The starting design was an antibody Fv modelled against G5P, a DNA-binding protein from Pseudomonas phage Pf3.

Target sequence: MNIQITFTDSVRQGTSAKGNPYTFQEGFLHLEDKPFPLQCQFFVESVIPAGSYQVPYRINVNNGRPELAFDFKAMKRA

Starting design: VH: QVQLVQSGAEVKKPGSSVKVSCKASGGTFSNSAISWVRQAPGQGLEWMGRIFVIPDAANYAQKFQGRVTITADKSTSTAYMELSSLRSEDTAVYYCARNPSLGVVFLDYFGYWGQGTLVTVSS VL: DIQMTQSPSSVSASVGDRVTITCRASQGIKYARAWYQQTPGKAPKLLIYAAASRASGVPSRFSGSGSGTDFTLTISSLQPEDFATYYCQQSDMDPTTFGPGTKVDIK

Predicted structure:
Amino acid sequence: MNIQITFTDSVRQGTSAKGNPYTFQEGFLHLEDKPFPLQCQFFVESVIPAGSYQVPYRINVNNGRPELAFDFKAMKRA
Amino acid sequence: QVQLVQSGAEVKKPGSSVKVSCKASGGTFSNSAISWVRQAPGQGLEWMGRIFVIPDAANYAQKFQGRVTITADKSTSTAYMELSSLRSEDTAVYYCARNPSLGVVFLDYFGYWGQGTLVTVSS
Amino acid sequence: DIQMTQSPSSVSASVGDRVTITCRASQGIKYARAWYQQTPGKAPKLLIYAAASRASGVPSRFSGSGSGTDFTLTISSLQPEDFATYYCQQSDMDPTTFGPGTKVDIK
Repeated sequence: MNIQITFTDSVRQGTSAKGNPYTFQEGFLHLEDKPFPLQCQFFVESVIPAGSYQVPYRINVNNGRPELAFDFKAMKRA
Repeated sequence: QVQLVQSGAEVKKPGSSVKVSCKASGGTFSNSAISWVRQAPGQGLEWMGRIFVIPDAANYAQKFQGRVTITADKSTSTAYMELSSLRSEDTAVYYCARNPSLGVVFLDYFGYWGQGTLVTVSS
Repeated sequence: DIQMTQSPSSVSASVGDRVTITCRASQGIKYARAWYQQTPGKAPKLLIYAAASRASGVPSRFSGSGSGTDFTLTISSLQPEDFATYYCQQSDMDPTTFGPGTKVDIK
């Protein structure tokens, strides 16, 4: 399954208390049933160039709760 | 259903510290972003900072940098806000608020709020 | 920091009236627009997110609109439970900031 995400240049990076690097990047999640995209912070491995992408995803279930898992390495420009 | 329950009201002297707790139930705590927002009497809302529980990363508004510490304890599903060097103008109701999340995606609005904790700083 | 203003600061209105609250940002806001309702003694409640999407359980009389630096909350037919203070929010930039509030009182 693919979903459209538009990433911006707004990025937060740092090191967690346990010494692990992290990257949060602003993006907009486009849903077919919504007139406007949802502004989100995405936990990503590395900064994504700003722009719109078709991003493969799957729904994982953790402790009975659905979560989105994105494959940013397989995404394509939209 | 997500619920956020905060610790009780506190009265503090100037120069001291306060630590407010926010216990979450419902939802997945590990994939949470918890913000702290305060409201002085008769005033508007002021964002203080946020923690992403994973990767245990906190960000603070510049106004509070150096005085505020936001932490989370996954084993108890509880976030904490500690504000040091208290002044009379820190008298406010302190709210915790949760951004909805779907795994590694955090929405940029506050869908769930705690009941608020009144902190009174008086000499 | 993005500064937010709201207009009016207060309004006296009757049940059934249409009420419009305007929020202005110091610089342009793409989509990160939310509106909150707060009754005395209670926490804020999300009404509108993503500029025009109603939160779950929010009646259809509440609507959001706008673009650029200006956006509005409209209550099409004011009900007794709508007497509260309303806050706009931007999340385009940290720190996220709120408007100063608009108090809606019964006439």

Residues are numbered sequentially along each chain, not by an antibody scheme. Heavy-chain CDR-H3 lay along a target strand, making backbone hydrogen bonds to its Q39, Q41 and F43. Heavy-chain CDR-H2 covered target Y22 and F24, while the light chain sat over target F28 and F36. Every structure and outcome here came from computational prediction, with nothing measured in a lab.

## Candidate 1: Replacements in both chains

Heavy-chain N31R, V104F and F106Y were combined with light-chain M93L. N31 had hydrogen-bonded to target E67, V104 had rested on target F43 and F106 on target F24, and M93 had no stable contact.

The candidate ranked far higher and became the working design. Heavy-chain R31 formed a salt bridge with target E67, and both new rings kept their predecessors' contacts. Light-chain K30 also gained a salt bridge to target E26. Charge pairing and aromatic packing probably helped, though this candidate could not separate their contributions.

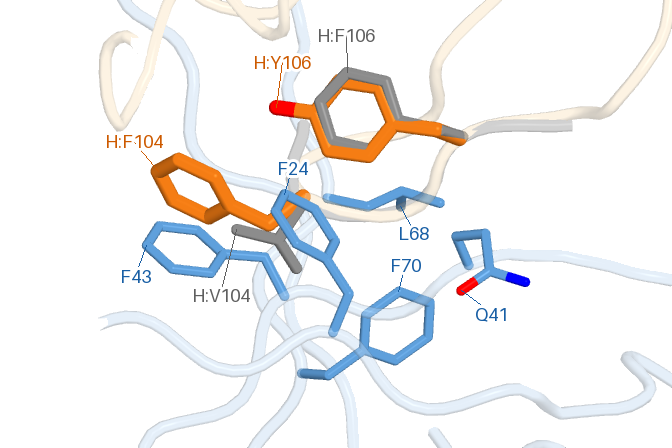
Heavy-chain V104F and F106Y, with old side chains in gray, new ones in orange, and target residues including F24, Q41 and F43 in blue. Dashes in these pictures mark polar contacts in a single prediction; the text follows the consensus of the predictions, so the two can differ.

## Candidate 2: Light-chain K30G

Besides pairing with target E26, light-chain K30 lay against target F28 and Q39. With glycine there, the modelled interaction got weaker. G30 made no lasting contact, and its neighbours Y31 and A32 lost backbone hydrogen bonds to target Q39. Lysine likely supplied both a complementary charge and support for the loop.

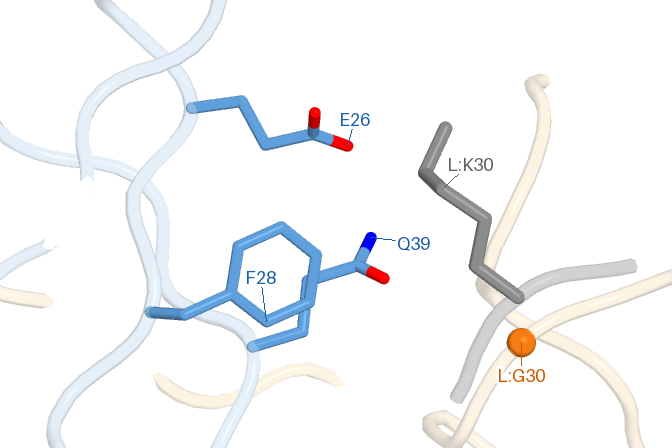
Light-chain K30G beside target E26, F28 and Q39.

## Candidate 3: Heavy-chain L102V

This replacement shortened a side chain that touched target L68. Predicted binding was essentially unchanged, and the working design kept leucine. Valine still reached L68, suggesting that either hydrophobic residue could serve.

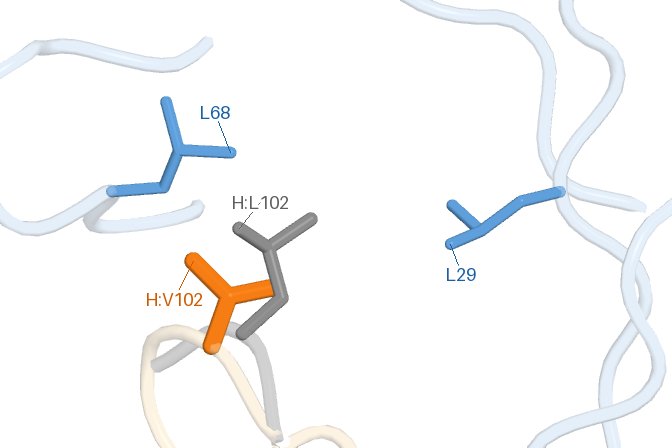
Heavy-chain L102V near target L29 and L68.

## Candidate 4: Heavy-chain V105S

Heavy-chain V105 nestled against target C40, F42 and F70. Serine sharply reduced predicted binding, and the antibody could no longer be placed reliably. A small polar side chain was probably a poor match for this greasy patch.

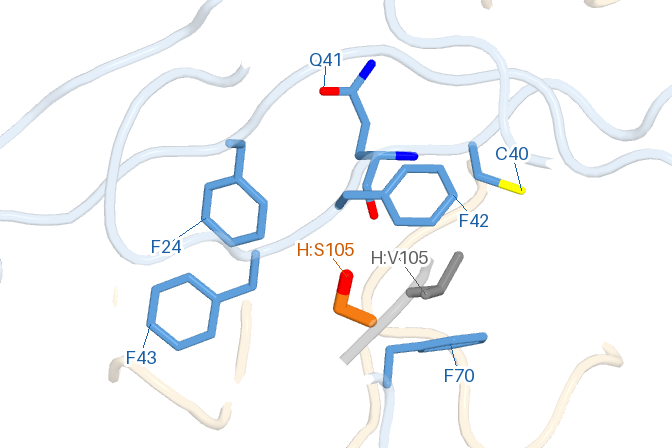
Heavy-chain V105S, overlaid on the earlier pose, with target C40, F42 and F70.

## Candidate 5: Heavy-chain D56N

This replacement removed the charge from a residue that only grazed target S16 and A17. The candidate ranked lower. Asparagine grazed the same residues, while light-chain K30 lost its salt bridge to target E26. The local contacts did not explain the result.

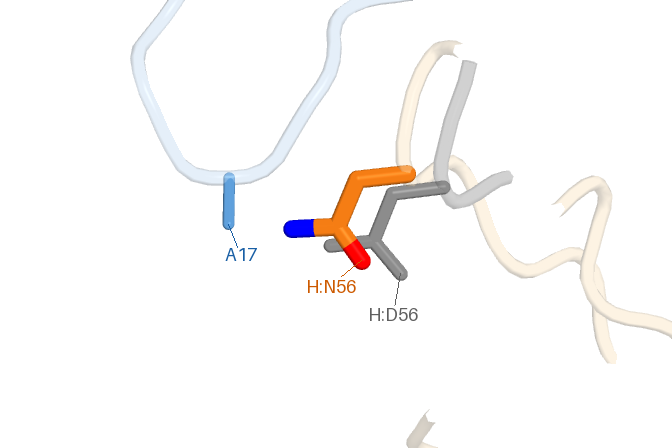
Heavy-chain D56N next to target A17.

## Candidate 6: Hydrophobic replacements across four loops

Heavy-chain R31F, A57L and F104I came with light-chain A51L. The old residues had contacted target E67, Y22, F43 and F36, respectively.

The modelled interaction got much weaker, leaving no dependable pose. Phenylalanine could not preserve the salt bridge to target E67, which may have contributed, but no single replacement could be blamed.

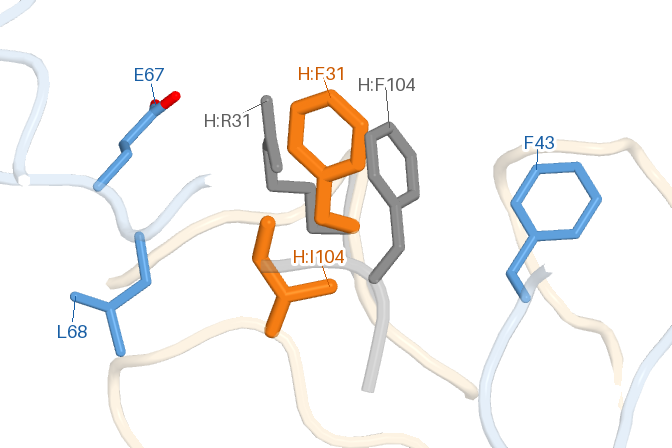
Heavy-chain F104I and R31F, overlaid on the earlier pose, with target F43, E67 and L68.

## Candidate 7: CDR-H2 and the light-chain loops

Heavy-chain D56T, at the fringe near target A17, joined light-chain Y31M, A51W and D92R. In the light chain, Y31 had covered target F28, F36 and P37, A51 had touched F36, and D92 had hydrogen-bonded to target Q39 near the like-charged E26.

Predicted binding was reduced. Heavy-chain T56 gained a backbone hydrogen bond to target A17, and light-chain W51 stayed on F36. Light-chain R92 paired with target E26, but K30 lost that pairing, and M31 retained only target F28. Trading one salt bridge for another may have done little to offset the loss of tyrosine's broad coverage.

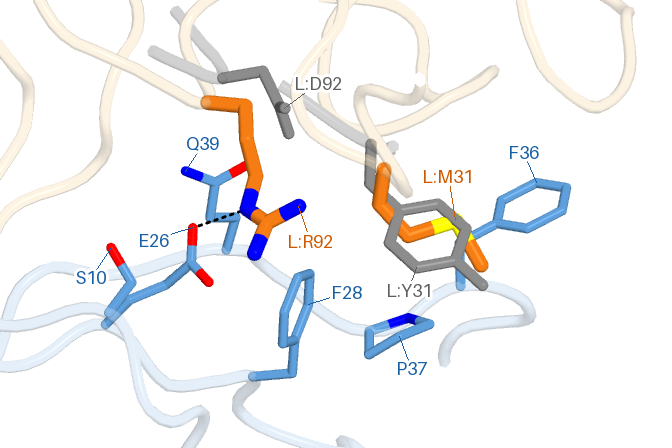
Light-chain Y31M and D92R with target E26, F28, F36, P37 and Q39.

## Candidate 8: Heavy-chain G103S

Heavy-chain G103 made only glancing contact with target L68. The serine version ranked far lower and had no trustworthy pose. Glycine may have allowed a backbone shape or close approach that serine could not, so its sparse contacts were a poor guide to its importance.

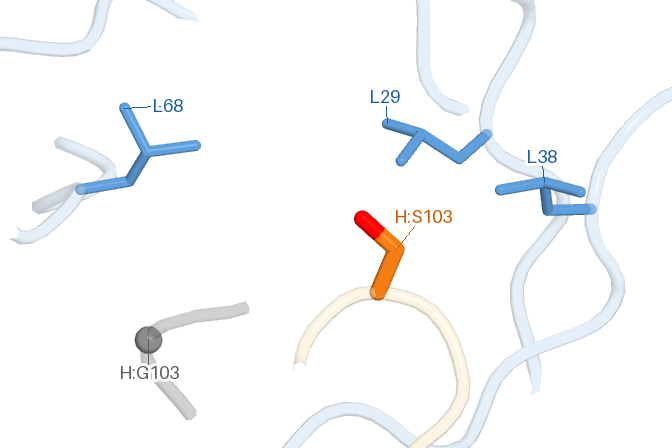
Heavy-chain G103S, overlaid on the earlier pose, near target L29, L38 and L68.

## Candidate 9: Heavy-chain P55L

Heavy-chain P55 sat among the rings of target Y22, F24 and F43. Predicted binding fell steeply with leucine, and the pose became uncertain. Both residues are hydrophobic, so proline's compact shape or its restraint of the backbone probably mattered.

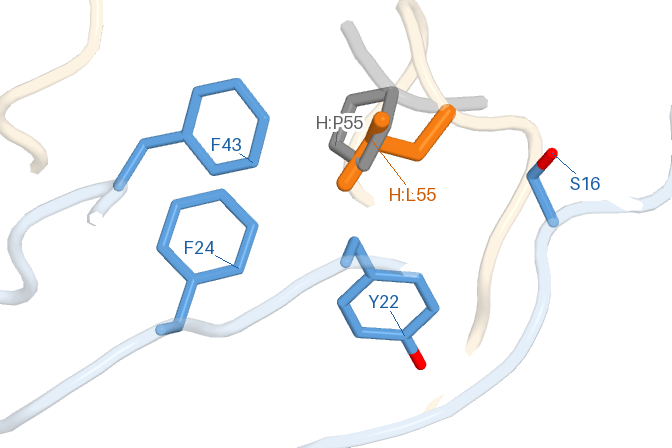
Heavy-chain P55L with target Y22, F24 and F43.

## Candidate 10: Heavy-chain Y106F

This reversal removed the hydroxyl from a residue that leaned on target F24 and shared a backbone hydrogen bond with target Q41. The modelled interaction got weaker. Phenylalanine kept those contacts, but light-chain Y31 and Y49 lost hydrogen bonds to target Q39 and K34. Tyrosine thus seemed to account for some of the first candidate's gain, although no direct hydroxyl contact explained why.

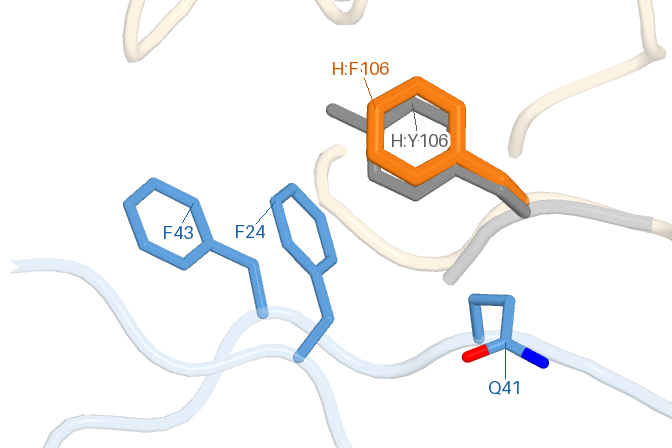
Heavy-chain Y106F beside target F24, Q41 and F43.

## Candidate 11: Light-chain A51I

Light-chain A51 offered target F36 only a methyl side chain. Isoleucine improved predicted binding and entered the working design. It also contacted F36, and light-chain Y49 regained its contact with target L38. The larger, branched side chain plausibly covered the aromatic ring more fully.

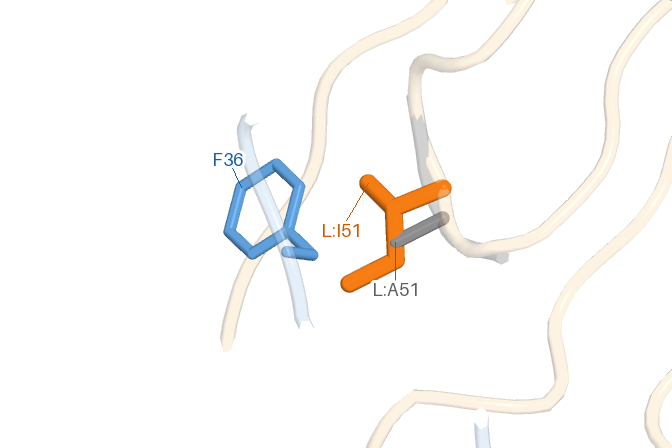
Light-chain A51I against target F36.

## Candidate 12: CDR-H3 and the light-chain loops

Heavy-chain F104Y accompanied light-chain A32L, A50G and D94N. F104 had engaged target F43, A32 had held target Q39, A50 had skimmed target F36 through L38, and D94 had formed a salt bridge with target R12.

The combination ranked lower. Heavy-chain Y104 kept the F43 contacts and light-chain G50 remained peripheral, but light-chain L32 lost target Q39 and N94 merely brushed R12. Those losses were plausible causes, though neither was tested alone.

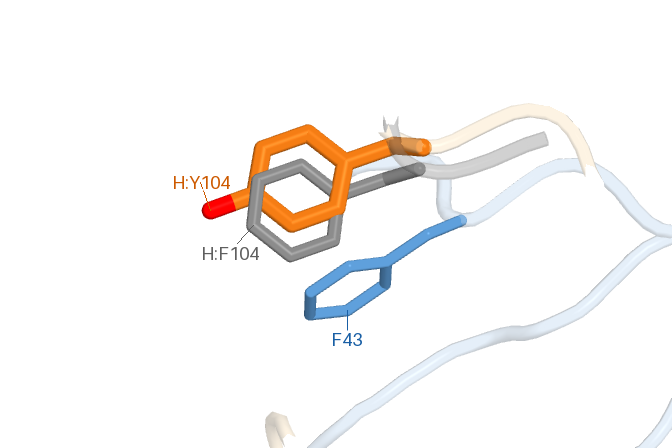
Heavy-chain F104Y against target F43.

## Candidate 13: Light-chain I51L

The isoleucine resting on target F36 was exchanged for its isomer, leucine. Predicted binding was reduced. Leucine still met F36, but light-chain K30 and Y31 lost contacts with target Q39. With size unchanged, the position of the branch probably affected how the neighbouring loop settled.

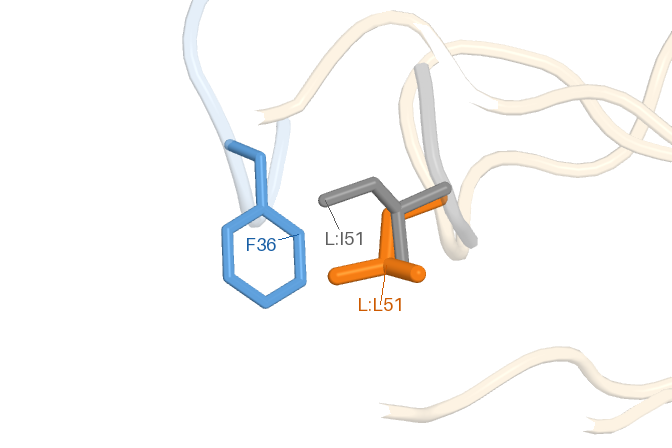
Light-chain I51L beside target F36.

## Candidate 14: Heavy-chain N99Q

Heavy-chain N99, in CDR-H3, had no consistent contact with the target. Lengthening it to glutamine made the modelled interaction stronger, and the replacement was carried forward.

Q99 had no consistent contact either, but heavy-chain D108 now touched target C40 and hydrogen-bonded to target Q41. An indirect adjustment of the loop seemed likely. That hydrogen bond had also appeared in lower-ranking candidates, so it was not a full explanation.

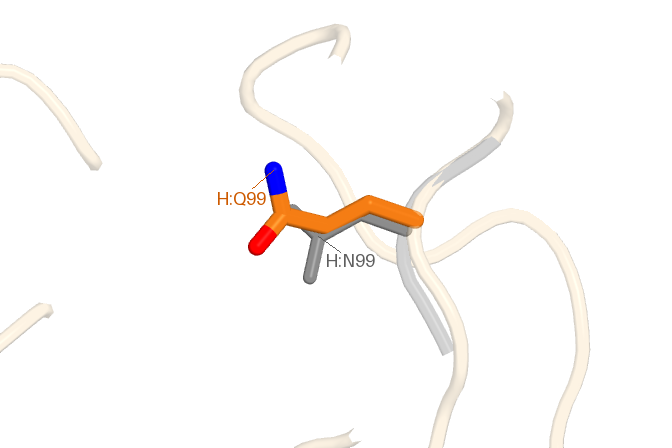
Heavy-chain N99Q, with no target residue close enough to draw.

## Candidate 15: The heavy-chain loops and CDR-L2

Heavy-chain G26T, I54L and Y106L were tried with light-chain S53N. The G26 backbone had hydrogen-bonded to target R65, and Y106 had engaged target F24 and Q41. I54 had lightly touched target F43, as S53 had target K34 and P35.

This candidate ranked below the working design. In the heavy chain, L54 settled against target F43 and L106 kept its partners, but T26 lost target R65, P55 lost F43, and L107 lost target L38 and C40. Light-chain N53 stayed marginal. Together, the replacements may have disturbed the central packing.

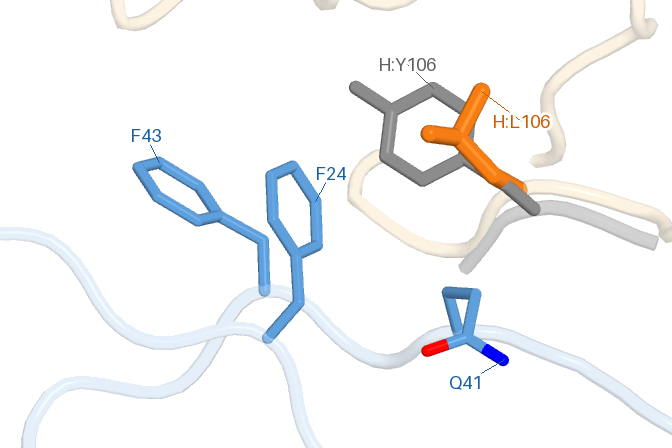
Heavy-chain Y106L with target F24, Q41 and F43.

## The final design and what the target wants

The best design was candidate 14, which ranked far above the start. It carried heavy-chain N31R, N99Q, V104F and F106Y, plus light-chain A51I and M93L.

Final design: VH: QVQLVQSGAEVKKPGSSVKVSCKASGGTFSRSAISWVRQAPGQGLEWMGRIFVIPDAANYAQKFQGRVTITADKSTSTAYMELSSLRSEDTAVYYCARQPSLGFVYLDYFGYWGQGTLVTVSS VL: DIQMTQSPSSVSASVGDRVTITCRASQGIKYARAWYQQTPGKAPKLLIYAIASRASGVPSRFSGSGSGTDFTLTISSLQPEDFATYYCQQSDLDPTTFGPGTKVDIK

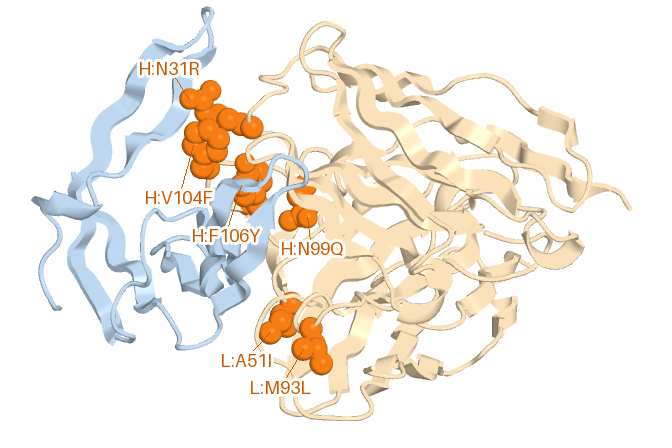
The final complex, with the target in pale blue, the binder in pale orange, and side chains that differ from the start as orange spheres.

The predictions favored a CDR-H3 backbone paired with the target strand from Q39 to F43, surrounded by closely fitting hydrophobic side chains. In the heavy chain, that meant valine at 105 against target C40, F42 and F70, tyrosine at 106 on target F24, and proline at 55 among the target's rings. Heavy-chain G103 and Q99 appeared to help through loop shape, while position 102 accepted leucine or valine.

In the light chain, isoleucine at 51 suited target F36 better than alanine or leucine, and Y31 and A32 held target Q39 through their backbones. The favored design also matched charges: heavy-chain R31 with target E67, light-chain K30 with target E26, and light-chain D94 with target R12. Of these, only K30 was tested alone.

The predictions argued most strongly against serine at heavy-chain 103 or 105 and leucine at heavy-chain 55. They also disfavored removing the light-chain K30 side chain or turning heavy-chain D56 into asparagine.